The starting design is a 94-residue minibinder against Reactive Intermediate Deaminase A from Forsythia ovata. Every structure and outcome described here comes from prediction rather than measurement.

Target sequence: MLFVYGVLGLIPETRKFVLDSVEDQTKQVLNNMGEILKACGASYSSMVKTTIMLADLKYFKKVIEIYAKYFPLPTQARSTYQVAALPMDARIEIECIAVLQ

Starting design: GRPRIRILLFAAPGGPGLFFAARVDDDRLSPRTLRALERFRREYRRARASAPDAEDVRRLVRRSARLAARLFPDSRVTLEAGDLRFDLSDLAPQ

Here is the predicted structure of the unmutated complex.
């Protein structure tokens, strides 16, 4: 069982956020998640649960639209909720649970 | 007998990370293991809120490694964060 905590939209080379939009941060978070899963011998298809934390629920629809492009079928169990704060003024954070073979 | 639990902590590839992967090699997730994972998650999230630069991130990684060693004493835990590598049985940064 693999637990991935606290994935933010940091650009790996600079350790800085992809600027400005929740859309760009969401794409970077999911790309970072994919790299972490790969480093652990897993992939997006190994994911069975995701938890999406938002700085503001107004981002919900845009985030889910992008998420659906990464996971068109089949879908994992998903929770999405607003949190009081995310570090470094991030708009989104994602955690996951994955099953290893 | 006690189940074997092996925990592998990653910082993200390409840099010291604000996020971790924990691999648990137990085919059953006990309530004790789940509570330990949740405590680790809470402490990590609280500590990273005050880690604005690379030196602070290295301290966060070391603190998280010591916490994992305390929470999962029967587990082999390694942590990689960019160029940093910890064998948590020694708790020594590299």
């Amino acid at each position: 069982m693999l637990f991935v905590y606290g994935v933010l939209g940091l650009i790996p080379e600079t350790r800085k956020f992809v600027l400005d939009s929740v859309e760009d941060q969401t794409k970077q978070v999911l790309n970072n998640m994919g790299e972490i899963l790969k480093a652990c011998g897993a992939s997006y298809s190994s994911m069975v649960k995701t938890t999406i934390m938002l700085a503001d629920l107004k981002y919900f629809k845009k985030v889910i639209e992008i998420y659906a492009k990464y996971f068109p079928l089949p879908t994992q169990a998903r929770s999405t909720y607003q949190v009081a704060a995310l570090p470094m003024d991030a708009r989104i954070e994602i955690e996951c649970i994955a099953v290893l073979q | 007998g006690r189940p074997r639990i092996r925990i592998l902590l990653f910082a993200a590839p390409g840099g010291p990370g604000l996020f971790f992967a924990a691999r648990v090699d137990d085919d059953r997730l006990s309530p004790r293991t789940l509570r330990a994972l949740e405590r680790f998650r809470r402490e990590y999230r609280r500590a990273r809120a005050s880690a604005p630069d690379a030196e602070d991130v290295r301290r966060l990684v070391r603190r998280s490694a010591r916490l994992a060693a305390r929470l999962f004493p029967d587990s082999r835990v390694t942590l990689e964060a960019g160029d940093l590598r910890f064998d948590l049985s020694d708790l020594a940064p590299q």

The binder's second strand pairs with the target's N-terminal strand, with backbone hydrogen bonds from binder Phe20, Ala22 and Val24 to target Tyr5, Phe3 and Met1, respectively. Binder Phe10 rests against target Ala39, and binder Leu29 and Leu37 against target Phe3. From the binder's first helix, Arg41 forms a salt bridge with target Glu95, while Arg45 and Arg48 pair with target Glu93.

## Round 1: P52D

With P52D, predicted affinity increases, and the mutation is kept. Neither proline nor aspartate at this binder loop position makes a lasting contact with the target, so the contacts do not explain the gain.

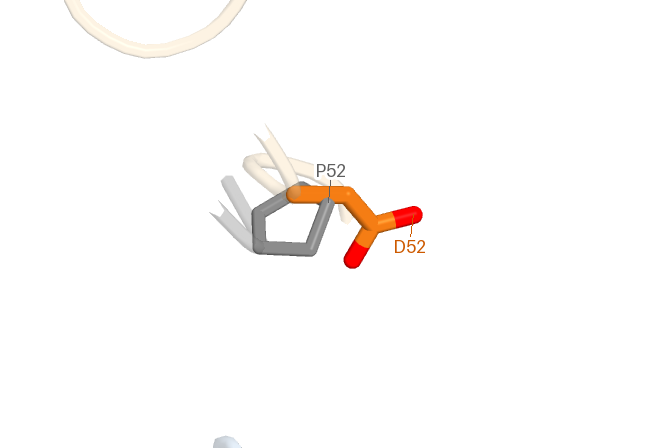
Close-up of P52D, with the old side chain gray and the new one orange; target residues, blue in these views, are too distant to appear here. The close-ups each come from a single predicted structure, whose polar contacts are dashed; some don't hold up in repeat predictions, and the text doesn't count them.

## Round 2: F10I and R41N

F10I with R41N gives a poorer predicted binder, and both are dropped. Binder Phe10 lies against target Ile36, whereas isoleucine only grazes Ile36 and Cys40. Binder Asn41 still meets target Tyr5, but a hydrogen bond replaces the salt bridge to Glu95, and the binder shifts on the target. Reduced packing and the lost charge pair are both plausible causes.

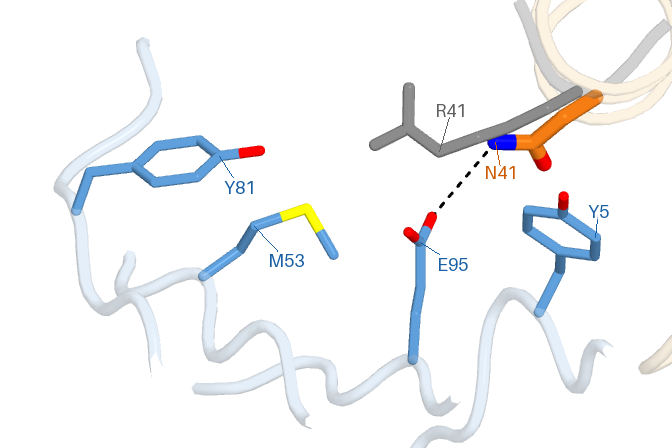
R41N beside target Tyr5, Met53, Tyr81 and Glu95.

## Round 3: F19A

F19A is predicted to be advantageous and is carried forward. On the binder's pairing strand, Phe19 contacts target Gly6, Val7 and Ile36, while alanine keeps only Val7. Elsewhere, binder Phe10 gains contact with target Ala39, binder Pro16 meets target Asn32, and binder Gly14 forms a backbone hydrogen bond with target Pro12. Removing the ring may let the neighbouring loop settle closer.

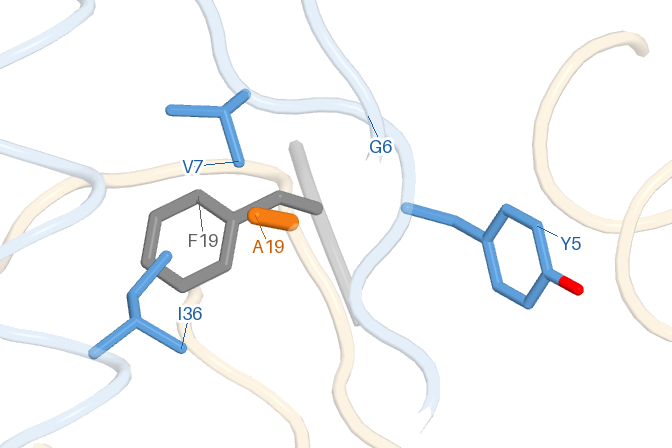
F19A with target Tyr5, Gly6, Val7 and Ile36.

## Round 4: A11P and A19P

Together, A11P and A19P leave computed binding about level with the best design so far, and neither is kept. Binder Pro19 retains target Val7 and adds Ile36, while binder position 11 loses a faint contact with target Arg15. Binder Gly14 loses its hydrogen bond, and Pro16 trades target Asn32 and Ile36 for Met88. These gains and losses may cancel.

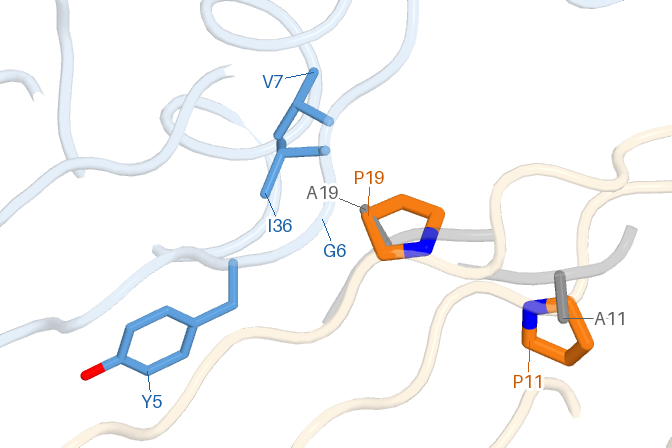
A19P and A11P, with target Tyr5, Gly6, Val7 and Ile36.

## Round 5: G15L

G15L is predicted to be tolerated, without benefit, and is not adopted. Glycine and leucine at this binder loop position both merely brush target Pro12, so the added side chain appears to find little to cover.

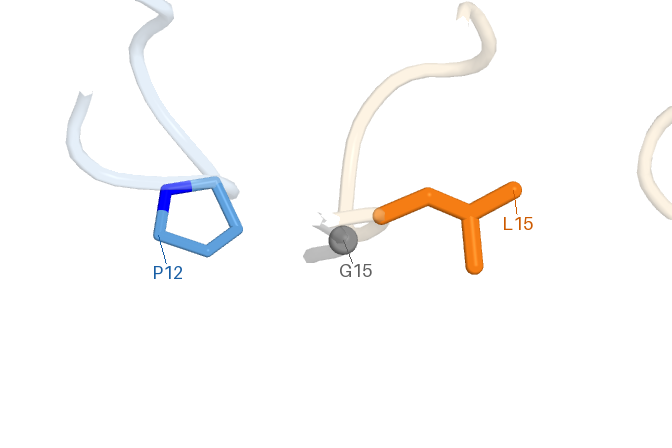
G15L near target Pro12.

## Round 6: R45A

Predicted affinity is essentially unchanged by R45A, and the arginine stays. Alanine gives up the salt bridge to target Glu93, and binder Arg41 loses its packing against target Glu95. The bridge from position 45 seems dispensable, perhaps because binder Arg48 also pairs with Glu93.

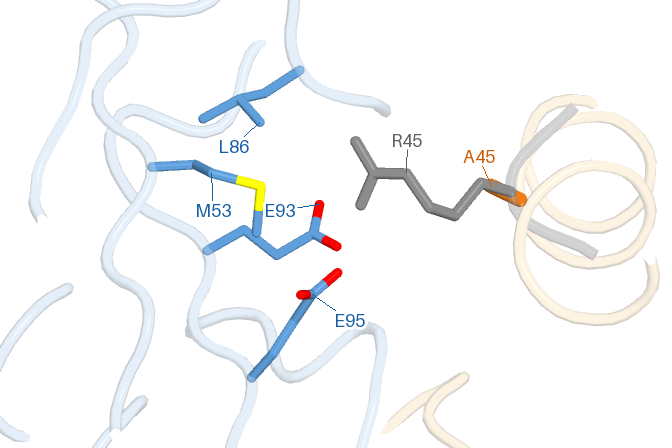
R45A with target Met53, Leu86, Glu93 and Glu95.

## Round 7: F10L and A22R

Computed binding goes down sharply with F10L and A22R, and the pair is rejected. Beforehand, binder Phe10 covers target Ile36 and Ala39, and binder Ala22 shares a backbone hydrogen bond with target Phe3. The variant cannot be placed reliably on the target, so its contacts are unknown. A long, charged arginine could disrupt strand pairing, and leucine could fit less well than the ring, but their effects cannot be separated.

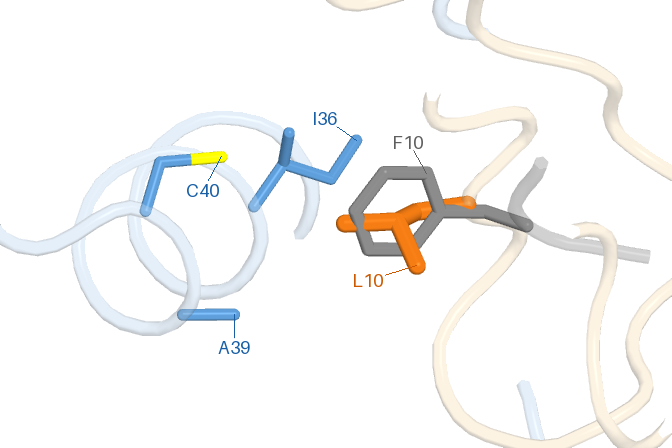
F10L facing target Ile36, Ala39 and Cys40.

## Round 8: P13A and R23L

The variant with P13A and R23L is a better predicted binder and becomes the best design so far. On the pairing strand, binder Arg23 lies against target Leu100, whereas leucine meets target Leu2 and Cys40, a nonpolar pair suited to its side chain. Binder position 13 loses marginal contacts with target Pro12 and Arg15, and binder Arg48 loses packing against target Gly6. The leucine is the likelier source of the gain, although neither mutation is tested alone.

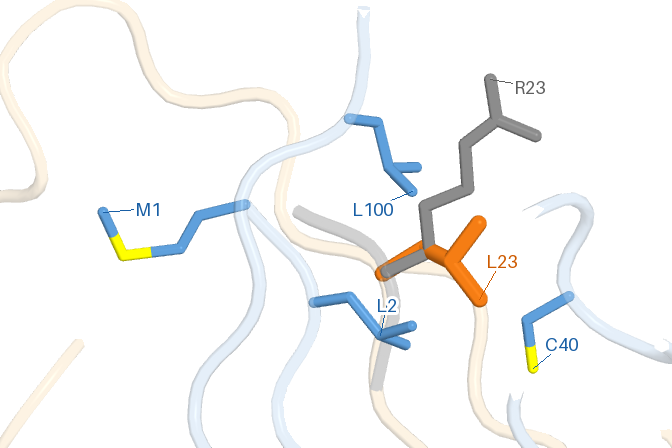
R23L among target Met1, Leu2, Cys40 and Leu100.

## Round 9: R41Y

Predicted affinity decreases with R41Y, so arginine is retained. Tyrosine contacts target Tyr5 and Gly6 and hydrogen-bonds to Glu93, but cannot form the salt bridge to Glu95. Binder Arg45 also loses its bridge to target Glu93, Arg48 its hydrogen bond to target Gly6, and Leu23 its contact with target Cys40. New packing elsewhere apparently fails to offset the disturbed polar network.

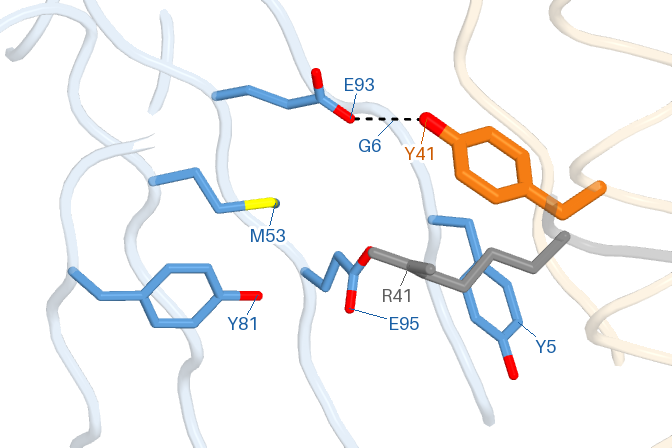
R41Y with target Tyr5, Gly6, Glu93 and Glu95 among its neighbours.

## Round 10: A19G and A51K

Combining A19G with A51K is predicted to be damaging, and neither is retained. Without its methyl group, binder position 19 no longer sits firmly against target Val7. Binder Lys51 has no persistent contact, where alanine skims target Arg15. Although binder Ala12 and Ala13 gain contacts around target Pro12, glycine's reduced packing and greater flexibility in a strand may outweigh them. The lysine could also contribute.

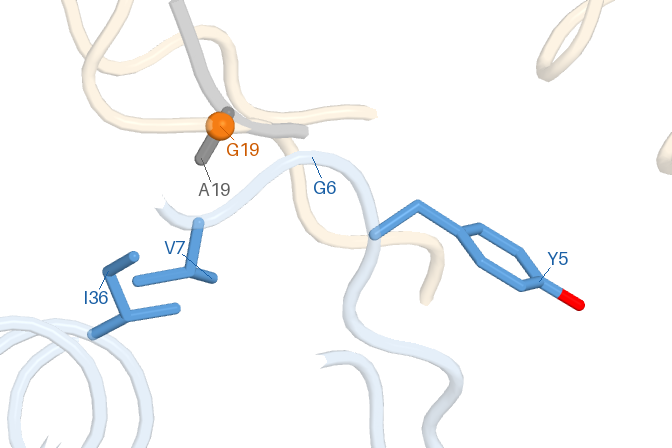
A19G beside target Tyr5, Gly6, Val7 and Ile36.

## Round 11: A13D

A13D makes little difference to computed binding, and alanine remains. Neither residue engages the target consistently, which suggests that this binder loop position can accept a negative charge.

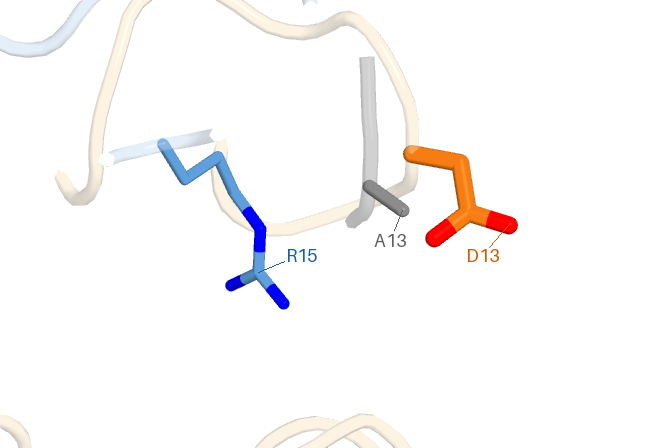
A13D with target Arg15.

## Round 12: G14L

G14L yields a poorer predicted binder and is discarded. Both residues make only glancing contact with target Pro12, so the contacts offer no explanation. The binder loop may need a backbone conformation that glycine adopts more easily.

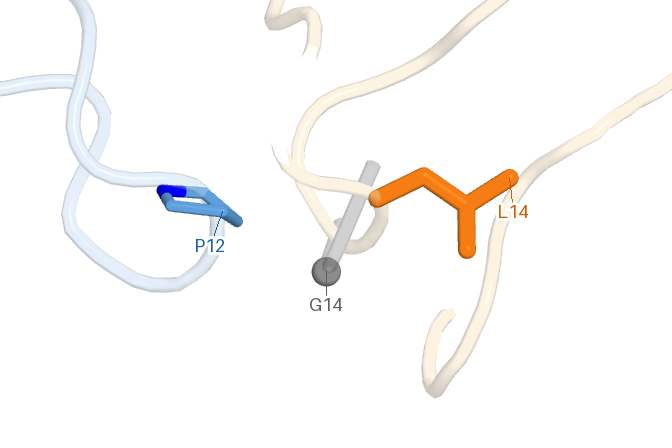
G14L near target Pro12.

## Round 13: F10M

With F10M, computed binding goes down, and phenylalanine stays. Methionine on the binder's first strand keeps target Ile36 but loses Ala39. This single mutation suggests that a broad, rigid ring covers the target's helical patch better than a flexible chain does, consistent with the paired variants containing isoleucine or leucine here.

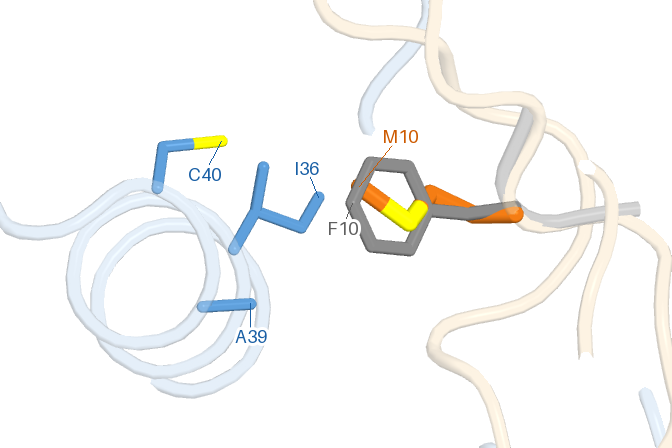
F10M facing target Ile36, Ala39 and Cys40.

## Round 14: R41E and R48H

Predicted affinity falls when R41E accompanies R48H, and both are dropped. Binder Glu41 still touches target Tyr5, but places a negative charge near target Glu93 and Glu95. Binder His48 keeps neither the salt bridge to Glu93 nor the hydrogen bond to the backbone of target Gly6. Repulsion and lost charge pairing probably both matter, in unknown proportions.

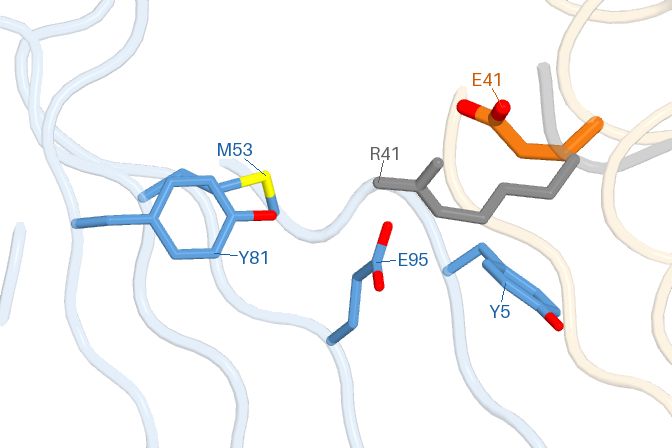
R41E beside target Tyr5, Met53, Tyr81 and Glu95.

## Round 15: G14L and G17F

G14L and G17F together are predicted to be damaging and are not carried forward. Binder Gly17 has only slight contacts, whereas phenylalanine lies against target Pro12, Asn32, Glu35 and Ile36. Binder Leu14 makes no stable contact. Since G14L alone lowers predicted affinity, the new ring evidently does not rescue it, and the effect of G17F by itself remains unknown.

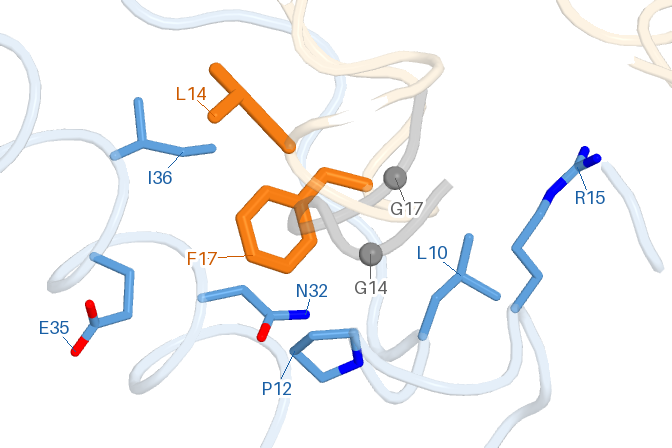
G17F and G14L with target Leu10, Pro12, Arg15, Asn32, Glu35 and Ile36.

## Round 16: L37K

L37K produces a far poorer predicted binder and is rejected. Like leucine, lysine on the binder's first helix contacts target Phe3 and Tyr5, and it adds a hydrogen bond to Tyr5. Binder Arg45 gains a salt bridge to target Glu95, while binder Leu34 loses target Phe3. The likely cost is a charge partly buried against aromatic rings, which the new polar contacts do not repay.

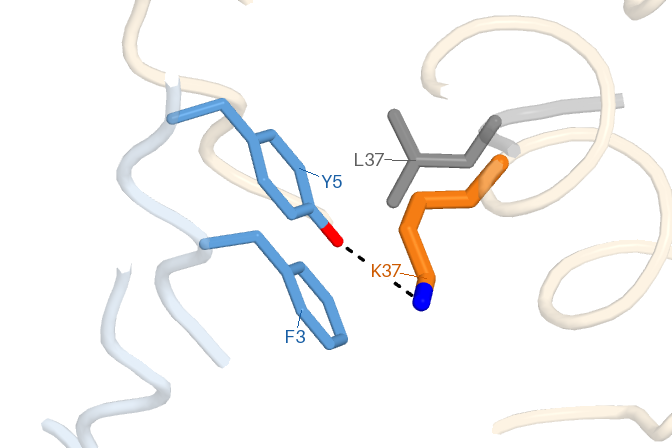
L37K against target Phe3 and Tyr5.

## Round 17: L18K

L18K is predicted to be tolerated but brings no gain, so leucine stays. Lysine preserves the contact with target Leu10 and adds Met88. At this binder strand position, its hydrocarbon stem may stand in for leucine while its charged tip remains in water.

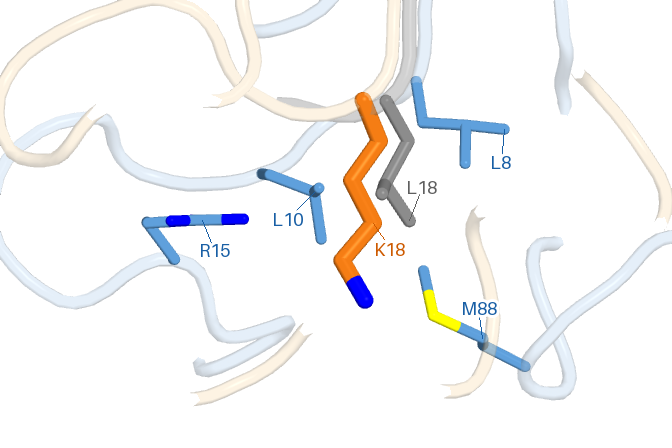
L18K with target Leu8, Leu10, Arg15 and Met88.

## Round 18: A12S and R28E

Computed binding holds roughly steady with A12S and R28E, and neither is adopted. Both binder loop positions start without lasting target contacts. Ser12 just reaches target Arg15 and Glu28 remains unengaged, in keeping with peripheral roles.

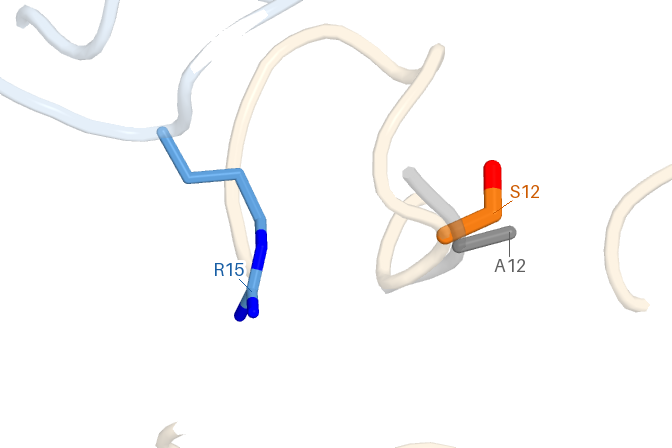
A12S near target Arg15.

## The final design and what the predictions favor

The best design overall comes from round 8 and carries P13A, F19A, R23L and P52D. It is a far better predicted binder than the starting design, and its interface is modelled with confidence.

Final design: GRPRIRILLFAAAGGPGLAFAALVDDDRLSPRTLRALERFRREYRRARASADDAEDVRRLVRRSARLAARLFPDSRVTLEAGDLRFDLSDLAPQ

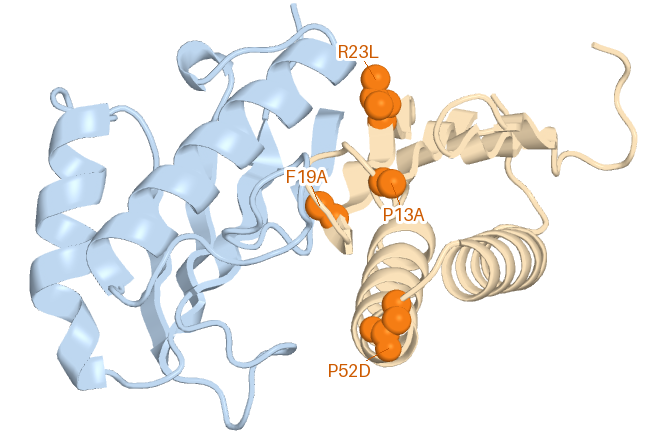
The final complex, with the target pale blue, the binder pale orange and side chains that differ from the start as orange spheres.

The predictions favor a binder strand whose backbone pairs with target Tyr5, Phe3 and Met1 through positions 20, 22 and 24, flanked by nonpolar side chains. These include phenylalanine at 10 over target Ile36 and Ala39, and leucine at 37 against target Phe3 and Tyr5, supported by binder Leu29 and Leu34. Leucine at 23, meeting target Leu2 and Cys40, probably helps. Position 19 suits a compact side chain against target Val7, with alanine preferred to phenylalanine and proline tolerated in a paired variant.

Target Glu95 and Glu93 favor positive partners, with arginine at binder position 41 and probably 48, although Arg45 is dispensable. Binder positions 12, 13, 15, 18 and 28 accept the substitutions tried. The predictions argue most strongly against lysine at 37 and the combination of F10L with A22R. They also disfavor replacing binder Phe10 or Arg41, putting leucine in place of Gly14, and possibly reducing position 19 to glycine.